# Pairing a minibinder with a strand of a phage tail fibre domain

The target is a protein from Bacillota that contains a phage tail fibre N-terminal domain. Its site centres on a strand whose backbone is open to pairing, with aromatic side chains in the middle and acids and lysines around them.

Target sequence: MSYQVTTLQARKDMAKARIGQIALPRITHIAFGTGGHAPGDVLTPVKPSETATALEQEVARYPIASATLINDTTVQYKVVIPKGTLNGVVLTEQALIDQNGKVVAIKTFGAKKKEPEDEFTFTWDEDF

Starting minibinder, 85 residues: GEEVEIEVRVDYVDERGRRVRKVYYLPDPNAPPRGIPAQFAAPLAEALAALAAAPPGSADRRQIFPDPDDDGLPDLPLTVRRRRQ

Co-folded model of the target and the binder:
């Protein structure tokens, strides 16, 4: 139904953070796009490459509305796509974006069409 | 008084692989939902609280896409719609 990968560049940053070379970059946005599906079939998600550095067809980014530890090892992020934005856009992919603009993780999912009257809320549980 | 009706739609696949679609009507955002599957309880409570606190001009229809547990994202959202006049 959906696919998710943690990117290689995120894994490299995690390794550097483990040895104190950098601080672990904070997640600041969730990006959305219209790619990540079988050609001509928005209902069939395709697993993203772990080496990806971008969504296939990014159309927007939204700031994290909340970030909460829901247990000792899981951060729950929420973002809101407001009423009146992305009208008529068929969303099929999303990504966690860190404070340095890097794509940390990508999800692909079956089509979700945004209509003008809709407010969308997406939840992303990042497991550690 | 003001007439308020909250429409809640759930759409999911049950443990036997059957698609289940249910619509619930609540008199207001503070009314406890009945018969809603447990997996929707937390996201629905959050959506109802947000709707109760929403300023004028807020979206009439809210779609909530919870992160799936083990097997992917749900195909369809939990939909909450206010029909206030």
């Amino acid at each position: 139904m959906s696919y998710q990968v943690t990117t290689l560049q995120a894994r490299k940053d995690m390794a550097k953070a483990r040895i104190g070379q950098i601080a672990l970059p904070r997640i600041t946005h969730i990006a959305f796009g219209t790619g990540g599906h079988a050609p001509g079939d928005v209902l069939t998600p395709v697993k993203p490459s772990e080496t990806a550095t971008a969504l296939e067809q990014e159309v927007a980014r939204y700031p994290i509305a909340s970030a909460t530890l829901i247990n000792d090892t899981t951060v729950q992020y929420k973002v809101v796509i407001p009423k009146g934005t992305l009208n008529g856009v068929v969303l099929t992919e999303q990504a966690l974006i860190d404070q340095n603009g890097k794509v940390v993780a990508i999800k692909t999912f079956g089509a979700k069409k945004k209509e003008p009257e809709d407010e969308f809320t997406f939840t992303w549980d990042e497991d550690f | 008084g003001e007439e308020v009706e909250i429409e809640v739609r759930v759409d999911y696949v049950d443990e036997r692989g059957r698609r289940v679609r249910k619509v619930y009507y609540l008199p207001d955002p503070n009314a406890p939902p009945r018969g809603i599957p447990a997996q929707f309880a937390a996201p629905l409570a959050e959506a109802l609280a947000a709707l109760a606190a929403a300023p004028p001009g807020s979206a009439d229809r809210r779609q909530i896409f919870p992160d799936p547990d083990d097997d992917g994202l749900p195909d369809l959202p939990l939909t909450v719609r206010r029909r206030r006049q």

All structures and outcomes here are computed predictions, not laboratory measurements.

At the start, the binder's third strand pairs through R61, Q63 and F65 with the backbone of target E119, T121 and T123. The preceding loop meets target K83, the following loop reaches target K107, and E46 in the first helix forms a salt bridge with target K78. Each variant is built on and compared with the working design, the best so far. Residues belong to the binder unless marked as the target's.

## The paired strand and its flanks

The first variant combines D60->T in the preceding loop with I64->T in the strand, and predicted binding is greatly reduced. D60 only grazes target E117, as I64 does target T121, yet the variant cannot be placed reliably on the target. Such light contacts do not explain the loss.

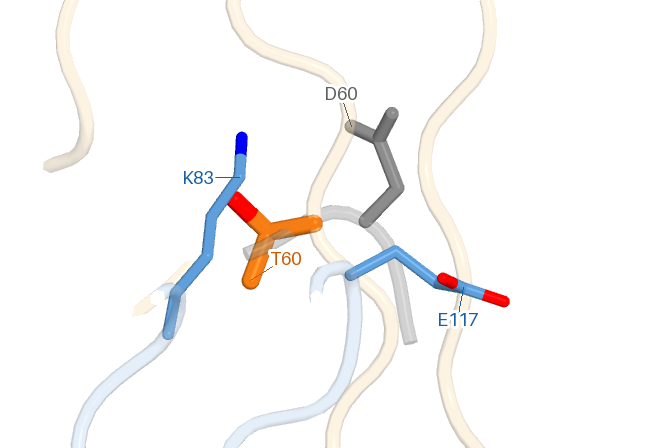
D60->T near target K83 and E117, with the old side chain gray, the new one orange and target residues blue. Throughout, dashed lines are the polar contacts of just the one model drawn; the text counts only contacts that most of the models share.

G57->V with D67->S, one in each flanking loop, gives a poorer predicted binder. G57 makes a backbone hydrogen bond to target K83, while D67 forms a salt bridge with target K107 and lies against target W124 and D125. No dependable pose remains. Valine restricts the backbone and serine lacks a charge, so either could be responsible.

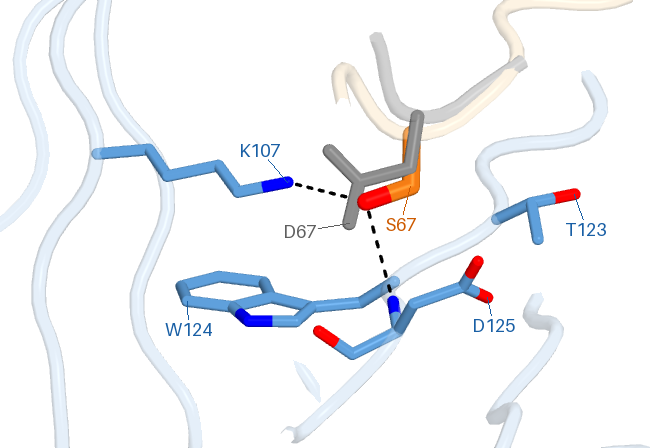
D67->S beside target K107, T123, W124 and D125.

With E46->K and F65->V, predicted binding is sharply reduced, and the binder's position becomes uncertain. Lysine would put a positive charge opposite target K78, the former partner of E46. Valine is probably too short to fill the space that F65 occupies against target K112, F120 and F122.

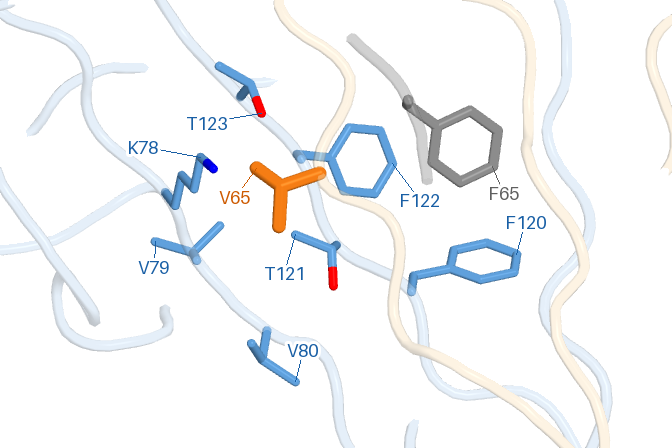
F65->V laid onto the earlier pose, with target K78 to V80 and F120 to T123.

A59->W and F65->M together reduce predicted binding, again leaving no trustworthy pose. The small A59 rests against target K83 and E119, where tryptophan adds considerable bulk. Methionine keeps position 65 hydrophobic but lacks the flat ring that may suit the target's phenylalanines.

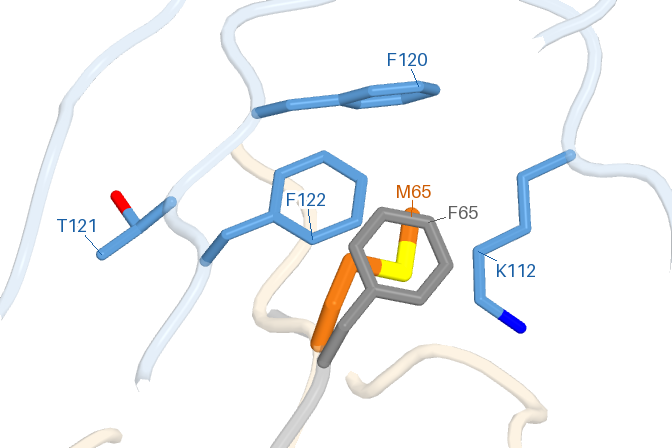
F65->M among target K112, F120, T121 and F122.

A59->D, R62->Y and P66->M together improve predicted binding. Position 59 leaves target K83 and E119 and only brushes target E117. Y62 lies against target E119 without arginine's salt bridge, and M66, like the proline, scarcely reaches target T123. Nearby, D60 gains packing with target K83 and D67 a backbone hydrogen bond to target T123, although R61 loses its packing with target E117. Removing proline may let the strand's end settle, but no single mutation can be credited. All three enter the working design.

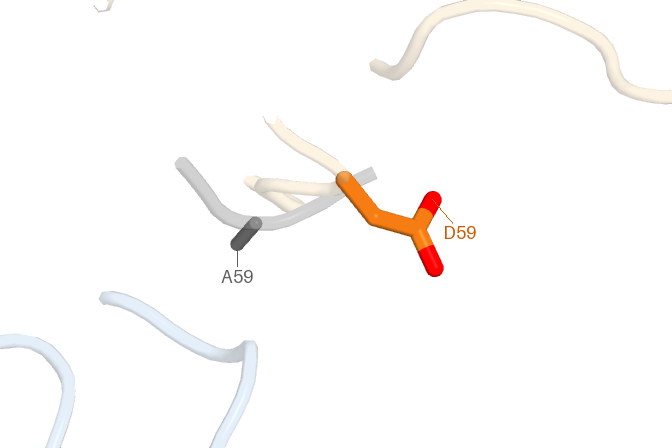
A59->D, with the old binder laid onto the new pose and no target residue near enough to draw.

## The helix contact and the strand's side chains

The variant carrying E46->I and I64->Q is a far poorer predicted binder. The helix loses its salt bridge to target K78, and the strand loses the packing that I64 now makes with target T121. The binder takes a different pose, in which neither new residue holds a steady contact.

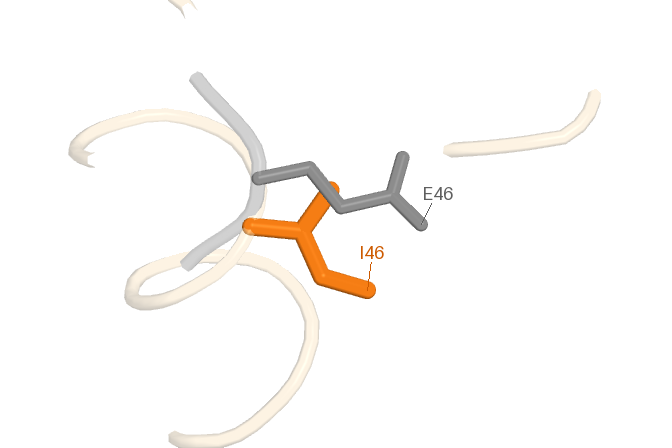
E46->I, with the old binder overlaid on the new pose and no target residue within drawing range.

Predicted binding is reduced by D59->Q, M66->L and D67->T. Position 59 stays marginal, and L66 packs more closely with target T123. T67 still touches target K107 but gives up the salt bridge and the hydrogen bonds to target T123 and D125, which seems the likeliest cost.

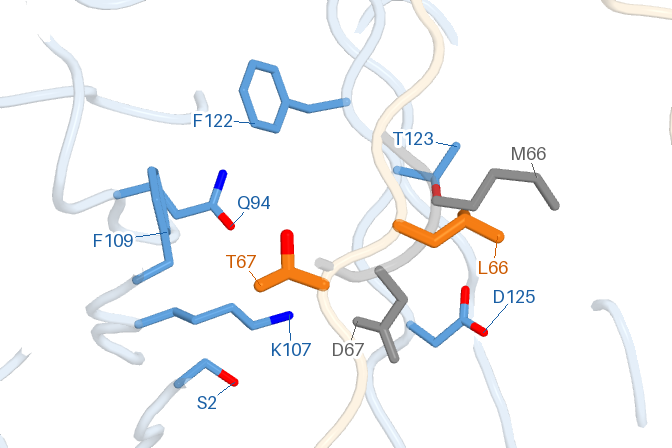
D67->T and M66->L, with target residues including K107, F122, T123 and D125.

Combining D60->Y, R61->K and F65->Q greatly reduces predicted binding, and no convincing complex emerges. In the working design, D60 forms a salt bridge with target K83, and R61 does so with target E117 and D118. Lysine keeps its predecessor's charge, but tyrosine does not, and glutamine offers a polar amide to the aromatic patch. Several losses may add up.

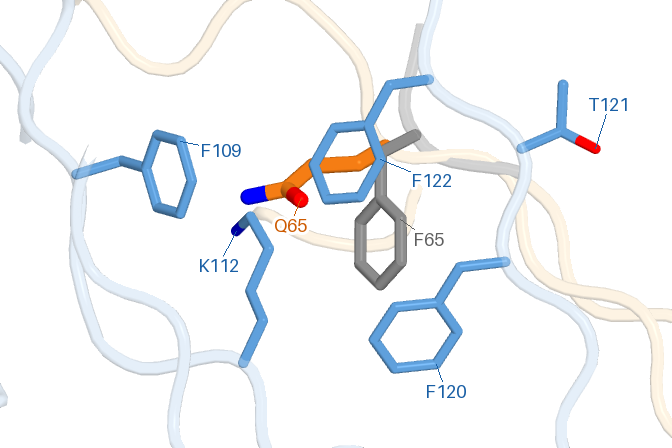
F65->Q laid onto the earlier pose, near target F109, K112, F120 and F122.

I64->M, F65->M and L73->Y yield a much poorer predicted binder with no reliable pose. Flexible methionines replace neighbours that pack with target T121 and the aromatic patch, plausibly loosening both faces of the strand. Tyrosine may also disturb the loop where L73 pairs with the backbone of target M1.

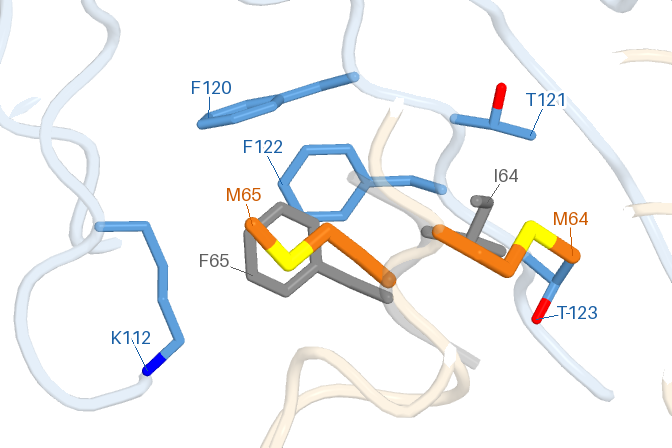
F65->M and I64->M opposite target K112 and F120 to T123.

When Y62->R accompanies M66->L, predicted binding is reduced. Arginine restores the salt bridge to target E119, leucine closes on target T123, and D75 gains a salt bridge to target K112. These gains do not explain the result, though exposed ion pairs often contribute little because both partners must shed water.

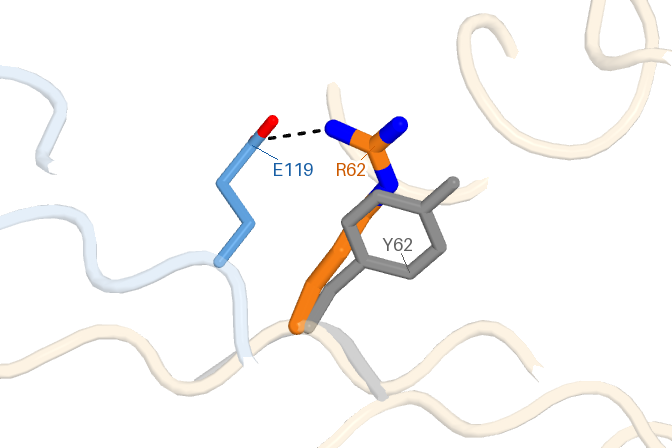
Y62->R beside target E119.

F65->T paired with D67->S leaves predicted binding greatly reduced and the pose unresolved. Small hydroxyl side chains replace both the ring against target F120 and F122 and the carboxylate facing target K107, probably weakening two neighbouring anchors at once.

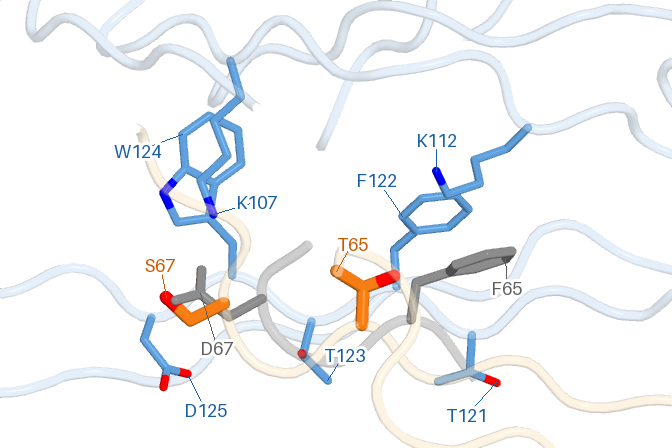
F65->T and D67->S with target K107, K112 and T121 to D125.

## The loops at either end of the strand

D60->Q, M66->Y and P68->Y make a poorer predicted binder. Q60 stays against target K83 but loses the salt bridge, while D59 gains a backbone hydrogen bond to that lysine. Neither new ring finds a surface to cover: Y66 only skims target T123, and Y68 loses proline's faint contacts around target K107 and F109.

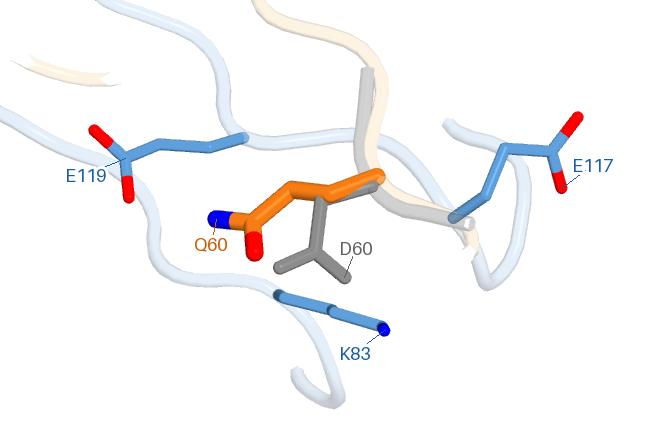
D60->Q near target K83, E117 and E119.

With D59->N, Q63->H and D67->H, predicted binding is reduced. N59 remains peripheral, and H63 preserves glutamine's backbone pairing and hydrogen bond to target D118. H67 exchanges the aspartate's salt bridge and hydrogen bonds for glancing contacts, a loss that may outweigh a new salt bridge between D75 and target K112.

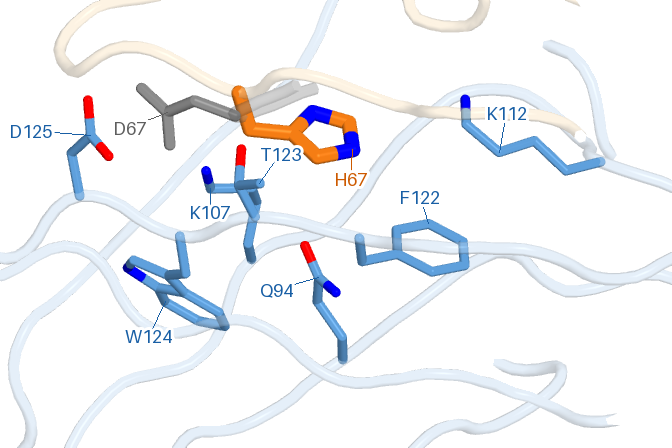
D67->H with target residues including Q94, K107, T123 and D125.

The variant with D60->T and D69->R is a far better predicted binder and becomes the working design. T60 packs with and hydrogen-bonds to target K83, while D59 takes over the salt bridge. R69 has no lasting contact, whereas D69 grazed target M1 and S2. D60->T also appears in the first variant, where A59 could not inherit the salt bridge. That may explain the contrast, although the accompanying mutations differ too.

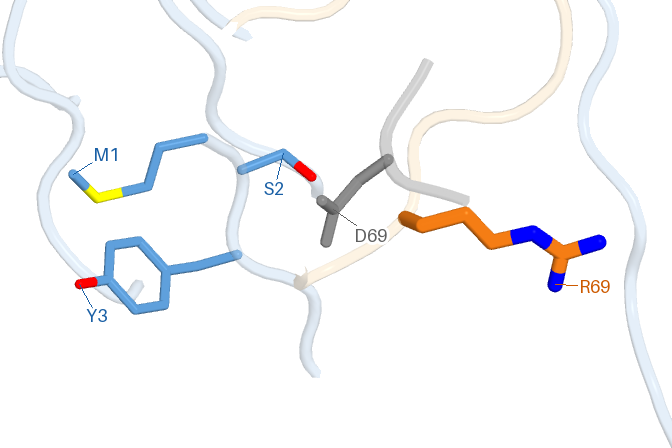
D69->R near target M1, S2 and Y3.

## The aromatic patch and its surroundings

F65->L with the loop mutation D70->N reduces predicted binding. Leucine keeps the backbone pairing and touches target F120 and F122, but no longer target K112. I64 also loses its packing with target T121, and position 70 its slight contact with target S2.

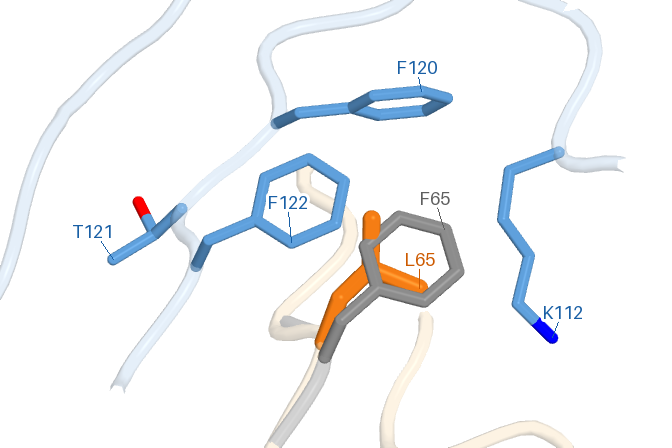
F65->L among target K112, F120, T121 and F122.

R61->H together with F65->L gives a poorer predicted binder. H61 retains the backbone bonds but forfeits the salt bridges to target E117 and D118. Here L65 reaches all of phenylalanine's partners, yet I64 again loses its packing. Leucine appears to sustain the pose with an inferior fit, though it is never tested alone.

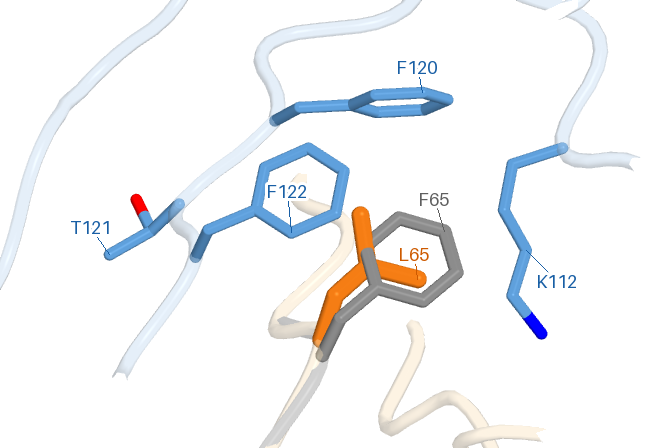
F65->L facing target K112 and F120 to F122.

After D59->Y and D75->E, predicted binding is essentially unchanged, and the working design is kept. Y59 loses the salt bridge to target K83, and E75 loses a backbone hydrogen bond to target K112. Neither contact seems essential, which cautions against attributing the earlier gain to the D59 salt bridge alone.

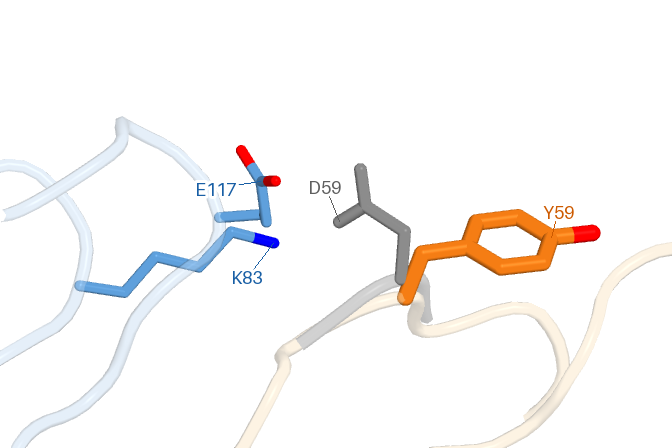
D59->Y near target K83 and E117.

With I64->T and P77->Q, predicted binding is greatly improved, and both mutations are carried forward. Threonine, β-branched like isoleucine and well suited to strands, keeps the packing with target T121. Position 77, in the fourth strand, has no steady target contact before or after. D67 gains a hydrogen bond to target Q4 and loses one to target T123. These small shifts do not account for so large a gain.

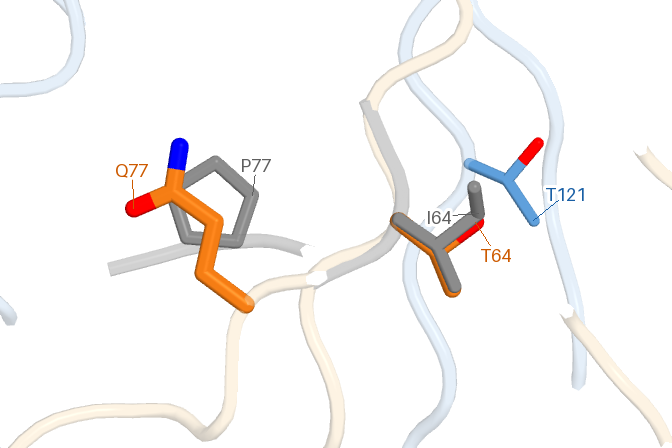
I64->T and P77->Q, with target T121.

## What the site asks of a binder

This last variant is the best overall and a far better predicted binder than the start. It carries A59->D, D60->T, R62->Y, I64->T, P66->M, D69->R and P77->Q.

Final sequence: GEEVEIEVRVDYVDERGRRVRKVYYLPDPNAPPRGIPAQFAAPLAEALAALAAAPPGSDTRYQTFMDPRDDGLPDLQLTVRRRRQ

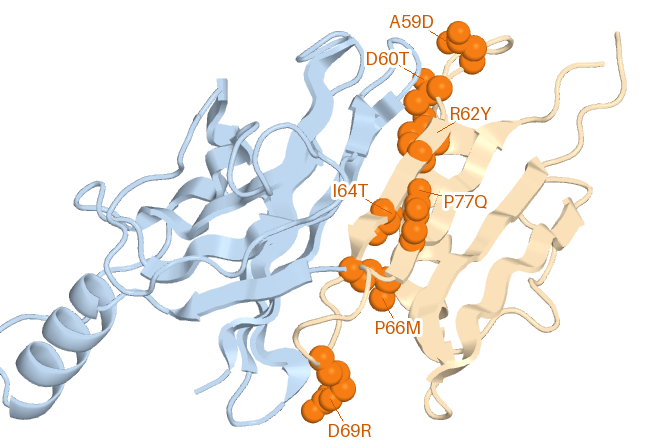
The final complex, with the target pale blue, the binder pale orange and side chains that differ from the start as orange spheres.

The predictions favor a binder strand paired with target E117 to T123 through positions 61, 63, 65 and 67. The preferred side chains are arginine at 61 beside target D118, a hydrogen-bonding residue at 63, phenylalanine at 65 against target K112, F120 and F122, and aspartate at 67 facing target K107. Every variant replacing F65 or D67 is a poorer predicted binder, although each carries other mutations.

Around this core, the favored design has an acid at 46 for target K78, aspartate and threonine at 59 and 60 for target K83, tyrosine at 62 against target E119, and threonine at 64 against target T121. Its loop residues D71 to L73 hold target S2 to Q4, with D71 and D75 pairing with target K47 and K112, respectively.

The predictions discourage small or polar residues at 65, removing the acid at 46 or 67, and judging a design by added salt bridges alone. Context also matters: the two threonines that together greatly reduce predicted binding in the starting design are both present in the best one.